Engineer: The target is a GIY-YIG domain-containing protein from Candidatus Nitrosotenuis uzonensis.

Target sequence: MSTELAWSDWLDFSQEQISMVPESSGVYMMHAAMKILYIGGSSNIKGSVSELASKECTCNAKRFKYAKTADYKQEAGRLIQEYKQKHGGSMPICM

Starting nanobody: EVQLVESGGGLVQAGGSLRLSCVASGISIGNYASAWYRQPPGNERDWVATIFGTITNYADSVKGRFTVSRDNAKNTLYLQMNSLEPEDTATYYCWDNQEDIWGQGTLVTVSS

Analyst: All structures and outcomes here are computed predictions, not measurements.

Engineer: Numbering sequentially along each chain, the first trial changes the binder's isoleucine 55 to tyrosine, in CDR2. What happens?

Analyst: Ile55 rests against the target's helical Ala53 and Ser54. The replacement ranks better and becomes the current lead. Tyr55 touches the same residues, while binder Asn57 shifts its hydrogen bond from the backbone of Ala53 to that of Ser54, and binder Tyr37 loses its bond to target Asn60. The ring may cover the helix better.

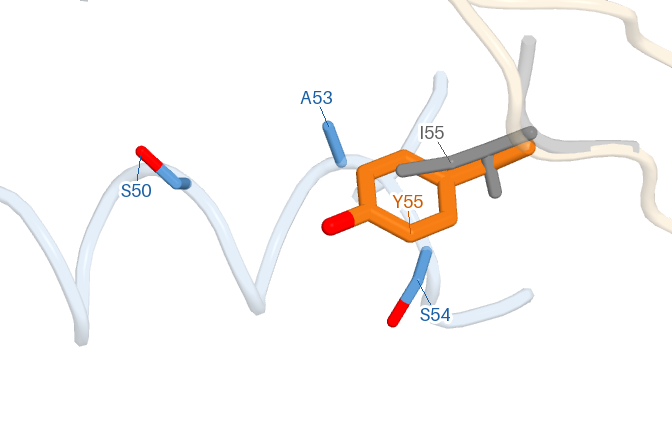
Isoleucine 55 to tyrosine, with the old side chain gray, the new one orange, and target Ser50, Ala53 and Ser54 blue. Dashes in these pictures mark polar contacts in a single prediction; the description keeps to bonds found in a majority of the models.

Engineer: What about asparagine 31 to glycine, in CDR1?

Analyst: Asn31 hydrogen-bonds backbone to backbone with target Gln15, and its side chain bonds to the backbones of Gln15 and Glu16. The ranking is essentially unchanged, so the lead stays. Gly31 keeps only the backbone bond, and binder Gly30 loses its bond to Gln15. The side chain appears dispensable.

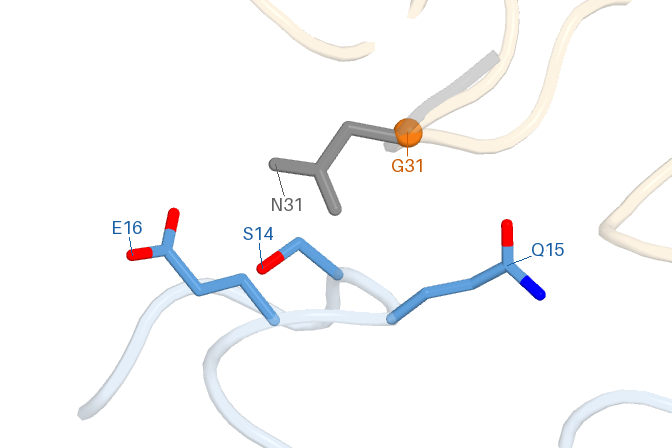
Asparagine 31 to glycine, beside target Ser14, Gln15 and Glu16.

Engineer: And tyrosine 55 to tryptophan?

Analyst: Tyr55 lies against target Ala53 and Ser54. This variant ranks far worse and is dropped. It has no reliably predicted placement, so its contacts are unknown, but the fused rings may be too bulky beside the helix.

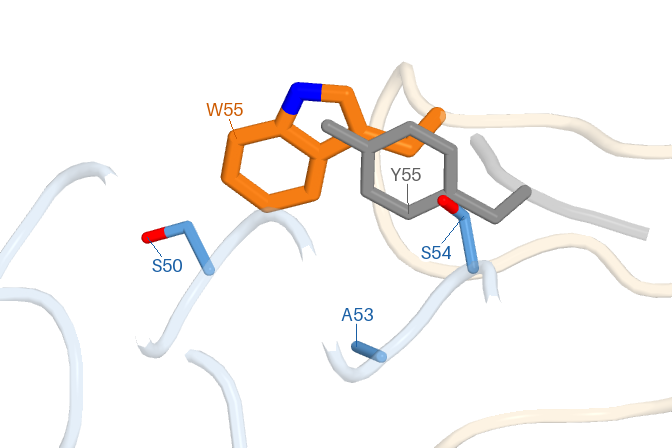
Tyrosine 55 to tryptophan, with target Ser50, Ala53 and Ser54.

Engineer: How does phenylalanine 52 to leucine fare, also in CDR2?

Analyst: Phe52 nestles among target Phe13, Ser14, Gln15, Ala53 and Cys59. Leucine underperforms badly in silico, so Phe52 stays. The binder can no longer be placed with confidence. A smaller, branched side chain probably cannot span these separate stretches of the target as a flat ring does.

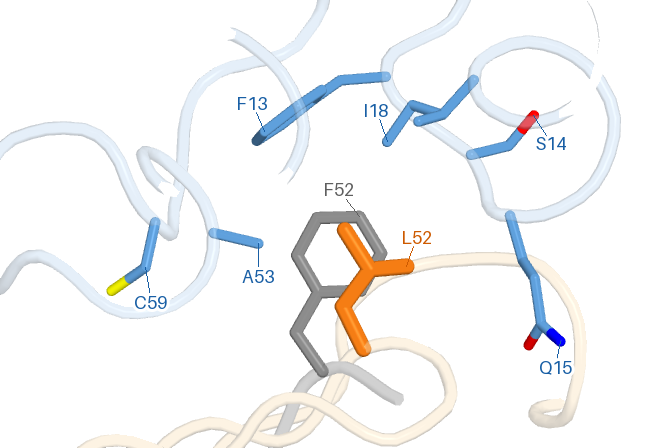
Phenylalanine 52 to leucine, among target Phe13, Ser14, Gln15, Ile18, Ala53 and Cys59.

Engineer: What comes of changing glutamine 98 to lysine and glutamate 99 to aspartate together, in CDR3?

Analyst: Gln98 only grazes target Lys62, and Glu99 makes no consistent contact. The modelled interface improves, and both replacements enter the current lead. Neither new residue steadily touches the target, so their contacts do not explain the gain, and neither can be credited alone. Elsewhere, binder Tyr32 gains target Phe13, binder Thr50 gains target Ser54, and binder Phe52 trades Phe13 for target Ile18. Binder Tyr55 leaves target Ala53 and Ser54.

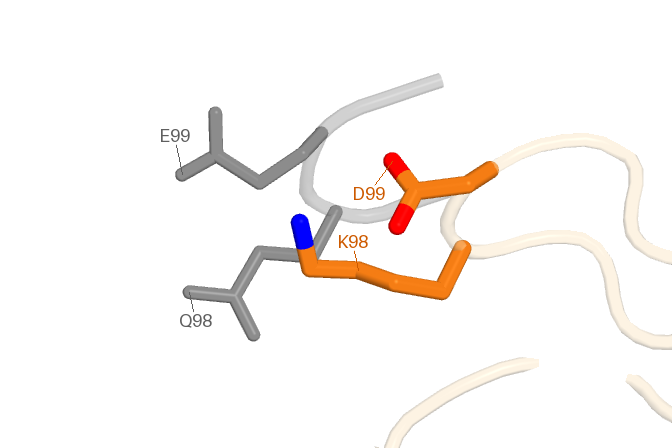
Glutamine 98 to lysine and glutamate 99 to aspartate, with no target residue near enough to draw.

Engineer: What about phenylalanine 52 to serine with tyrosine 55 to histidine?

Analyst: Phe52 now touches target Ser14, Gln15, Ile18, Ser50, Ala53 and Ser54, while Tyr55 lies on target Ser50 and Glu51. The pair ranks far worse and is discarded. No dependable arrangement of the complex emerges. Losing the phenyl ring is a plausible cause, given the leucine result, but the histidine's share cannot be separated.

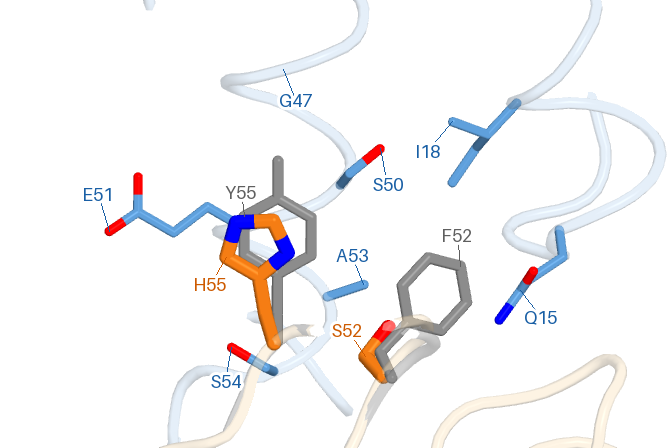
Phenylalanine 52 to serine and tyrosine 55 to histidine, laid onto the earlier design's pose near target Gln15, Ile18, Ser50, Glu51, Ala53 and Ser54.

Engineer: Back in CDR1, what does tyrosine 32 to alanine do?

Analyst: Tyr32 hydrogen-bonds to target Asp12 and leans on Phe13 and Ser14 in the same loop. The modelled interface deteriorates sharply, and the lead keeps its tyrosine. Ala32 reaches only Ser14, and neighbouring contacts reshuffle. This loop likely favors a ring to cover it and a hydroxyl to meet the carboxylate, and a methyl group supplies neither.

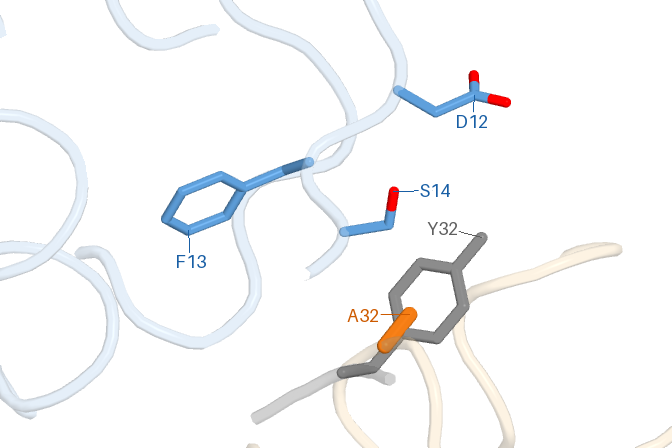
Tyrosine 32 to alanine, facing target Asp12, Phe13 and Ser14.

Engineer: And asparagine 57 to lysine, in CDR2?

Analyst: Asn57 sits against target Ser54, hydrogen-bonding to both its backbone and its side chain. Lysine ranks far worse and is not kept. The binder's position becomes uncertain. A short amide can both donate and accept hydrogen bonds, a role that a long, charged donor probably cannot fill.

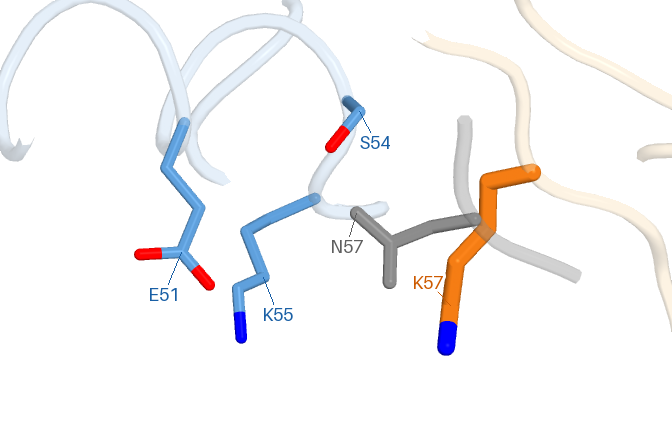
Asparagine 57 to lysine, near target Glu51, Ser54 and Lys55.

Engineer: The next trial combines threonine 50 to alanine, in CDR2, with asparagine 97 to tryptophan, in CDR3. How does it compare?

Analyst: Thr50 touches target Ser54 and Cys59. Asn97 hydrogen-bonds to the backbones of target Cys59 and Ala61, and through its own backbone to Lys62. The combination underperforms heavily in silico and is set aside. Both positions lose Cys59, although Trp97 keeps the other bonds and presses against target Phe13, Ala61 and Lys62. Binder Asn31 and Tyr32 lose their side-chain hydrogen bonds. The bulky indole may displace CDR1, but neither replacement is tested alone.

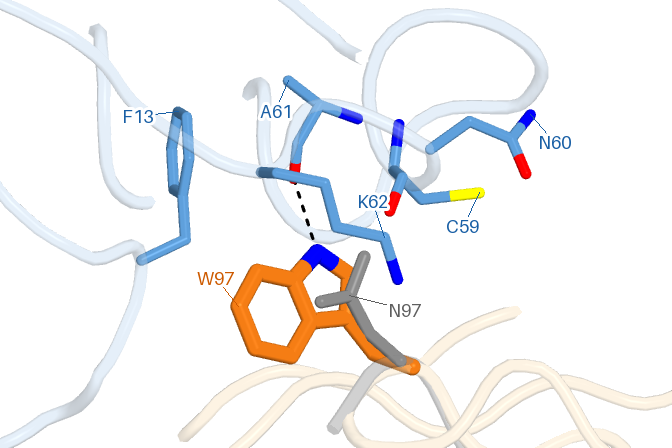
Asparagine 97 to tryptophan, with target Phe13, Cys59, Asn60, Ala61 and Lys62.

Engineer: What happens with asparagine 31 to aspartate?

Analyst: Asn31 bonds to the backbones of target Gln15 and Glu16 and also rests on Glu16. The variant ranks about level with the current lead, which stays. Asp31 keeps those bonds and adds another to target Ser14, but brings its negative charge near Glu16. These effects may cancel, or the side chain may simply matter little, as glycine suggests.

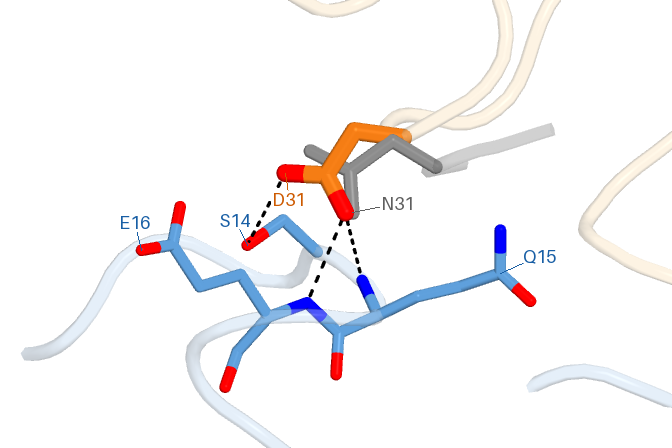
Asparagine 31 to aspartate, beside target Ser14, Gln15 and Glu16.

Engineer: How about asparagine 57 to tyrosine?

Analyst: Asn57 is the close hydrogen-bonding partner of target Ser54. With tyrosine the modelled interface deteriorates severely, so asparagine remains. As with lysine, the predictions give no trustworthy placement. Both substitutes are larger, which suggests a tight spot suited to a compact polar group.

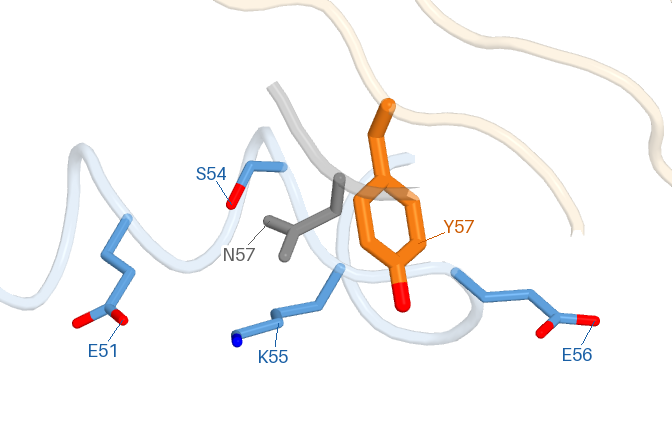
Asparagine 57 to tyrosine, near target Glu51, Ser54, Lys55 and Glu56.

Engineer: And aspartate 100 to tyrosine, in CDR3?

Analyst: Asp100 forms a salt bridge with target Lys62. Tyrosine outperforms it in silico and joins the current lead. Tyr100 merely brushes target Asn60 and Lys62, so the contacts do not account for the gain. Exposed salt bridges often contribute little because water competes for both charges, which may be why this one is expendable.

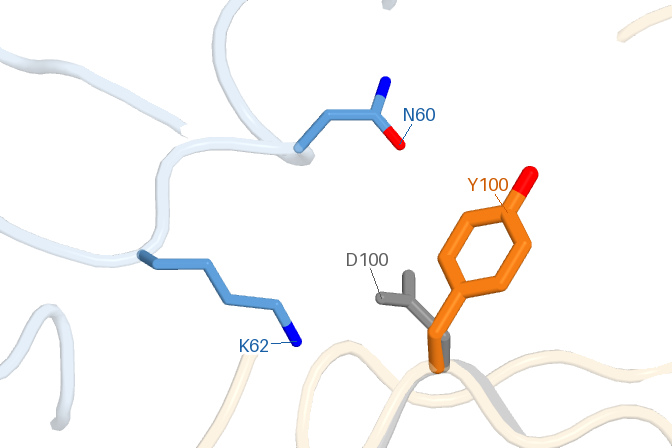
Aspartate 100 to tyrosine, with target Asn60 and Lys62.

Engineer: What does tyrosine 55 to valine do?

Analyst: Tyr55 covers Ser50 and Glu51 on the target helix. Valine ranks far worse and is rejected. Val55 touches only target Ser54, and binder Phe52 loses target Ser50. Taken with isoleucine and tryptophan, this suggests a preferred size and shape, with tyrosine reaching farther than the branched residues without the bulk of an indole.

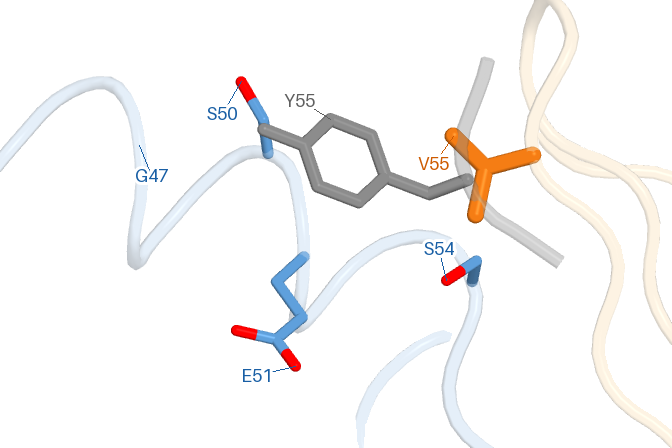
Tyrosine 55 to valine, alongside target Gly47, Ser50, Glu51 and Ser54.

Engineer: What about alanine 33 to serine, in CDR1?

Analyst: Ala33 makes only glancing contact with target Ala53 and Cys59. The ranking holds about steady, and the lead keeps alanine. Ser33 hydrogen-bonds to the backbone of Ala53, and binder Asn97 gains a bond to target Lys62. The hydroxyl's new bond may only repay the cost of shedding water.

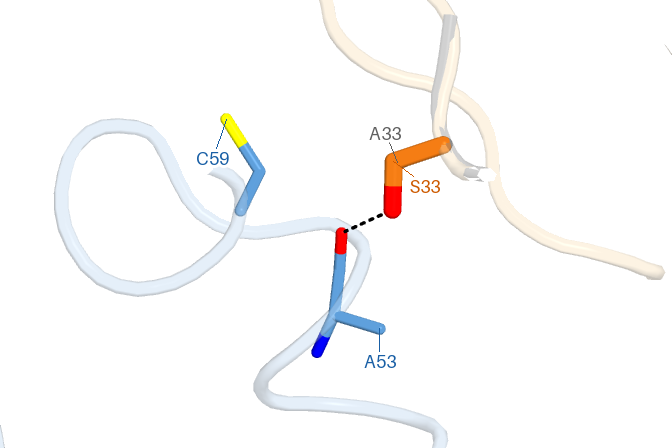
Alanine 33 to serine, next to target Ala53 and Cys59.

Engineer: And serine 28 to asparagine, in the same loop?

Analyst: Ser28 has no lasting contact with the target. The variant performs about the same in silico and is not carried forward. Asn28 finds no steady partner either, so the position probably lies outside the interface.

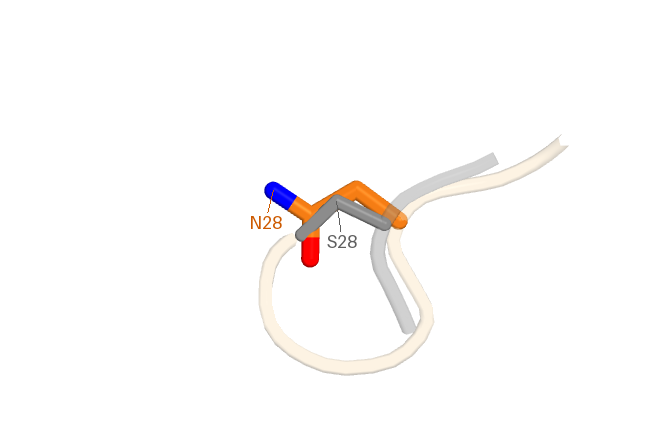
Serine 28 to asparagine, with no target residue close enough to show.

Engineer: How does asparagine 31 to serine fare?

Analyst: Asn31 still bonds to the backbones of target Gln15 and Glu16. The modelled interface is comparable, leaving the lead as it is. Ser31 retains just the backbone-to-backbone bond with Gln15, while binder Asn97 gains a bond to target Lys62. Every residue tried at 31 keeps that backbone bond, which may explain the tolerance.

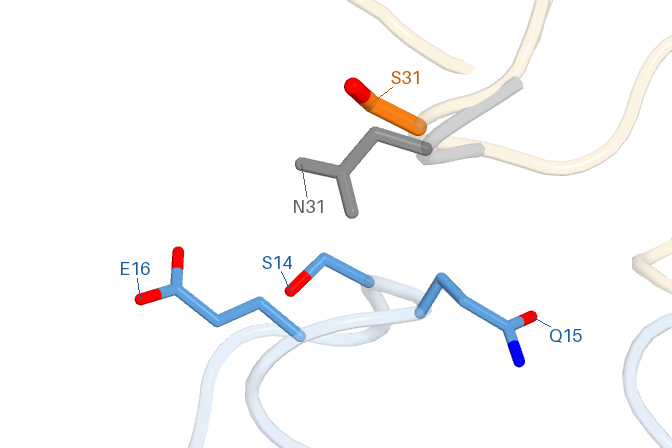
Asparagine 31 to serine, beside target Ser14, Gln15 and Glu16.

Engineer: What does phenylalanine 52 to leucine do in the current lead?

Analyst: Phe52 contacts target Ser14, Gln15, Ile18, Ser50, Ala53 and Ser54. Leucine again ranks far worse and is dropped. This time its contacts can be read, and only Gln15 remains. That supports the inference that the ring is needed to bridge the target's helices.

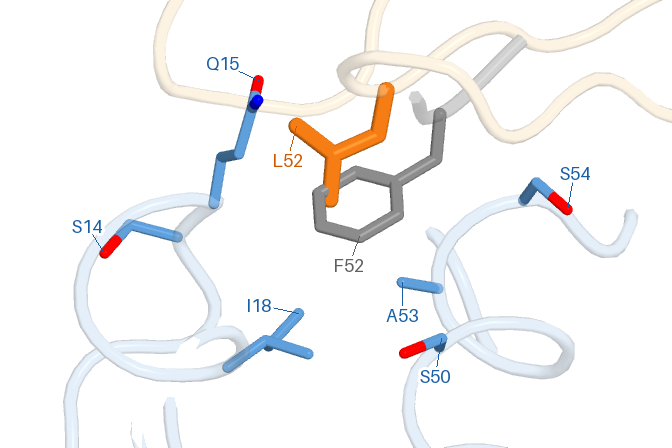
Phenylalanine 52 to leucine, among target Ser14, Gln15, Ile18, Ser50, Ala53 and Ser54.

Engineer: Which design ranks best overall?

Analyst: The one carrying isoleucine 55 to tyrosine, glutamine 98 to lysine, glutamate 99 to aspartate and aspartate 100 to tyrosine. It ranks far better than the start, and its interface is predicted with confidence.

Final sequence: EVQLVESGGGLVQAGGSLRLSCVASGISIGNYASAWYRQPPGNERDWVATIFGTYTNYADSVKGRFTVSRDNAKNTLYLQMNSLEPEDTATYYCWDNKDYIWGQGTLVTVSS

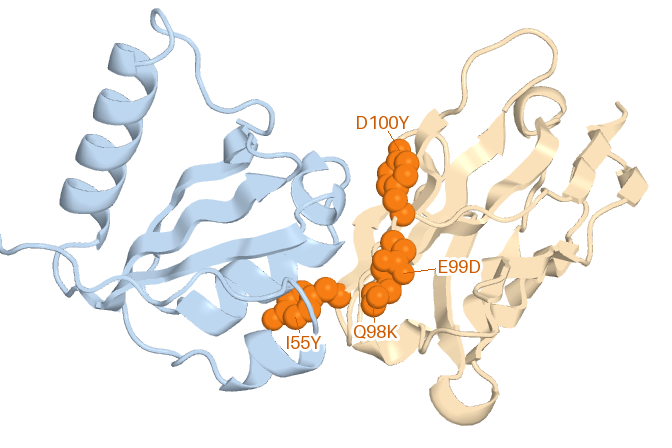
The whole final complex, with the target pale blue, the binder pale orange and the side chains that differ from the start as orange spheres.

Engineer: So what does this target want from a binder?

Analyst: The predictions favor aromatic rings of the right size alongside compact hydrogen-bonding groups. In CDR2, that means phenylalanine at 52, between the target helices bearing Ile18 and Ala53, tyrosine at 55 over target Ser50 and Glu51, and asparagine at 57 against target Ser54. In CDR1, they favor tyrosine at 32 on the target loop from Asp12 to Ser14. Position 31 holds its backbone bond to target Gln15 with various small residues, and 28 and 33 tolerate the modest changes tried.

Binder Thr50, Trp95 and Asn97 meet the target stretch from Cys59 to Lys62, and framework Trp47 rests on target Glu56, though none is tested alone. Lys98 with Asp99, and Tyr100, are favored in CDR3 for reasons their contacts leave unclear.

The predictions argue against shrinking binder position 32 or 52, placing valine or tryptophan at 55, enlarging 57, or pairing alanine at 50 with tryptophan at 97. They also warn against assuming that an added hydrogen bond or a preserved salt bridge makes a design rank better.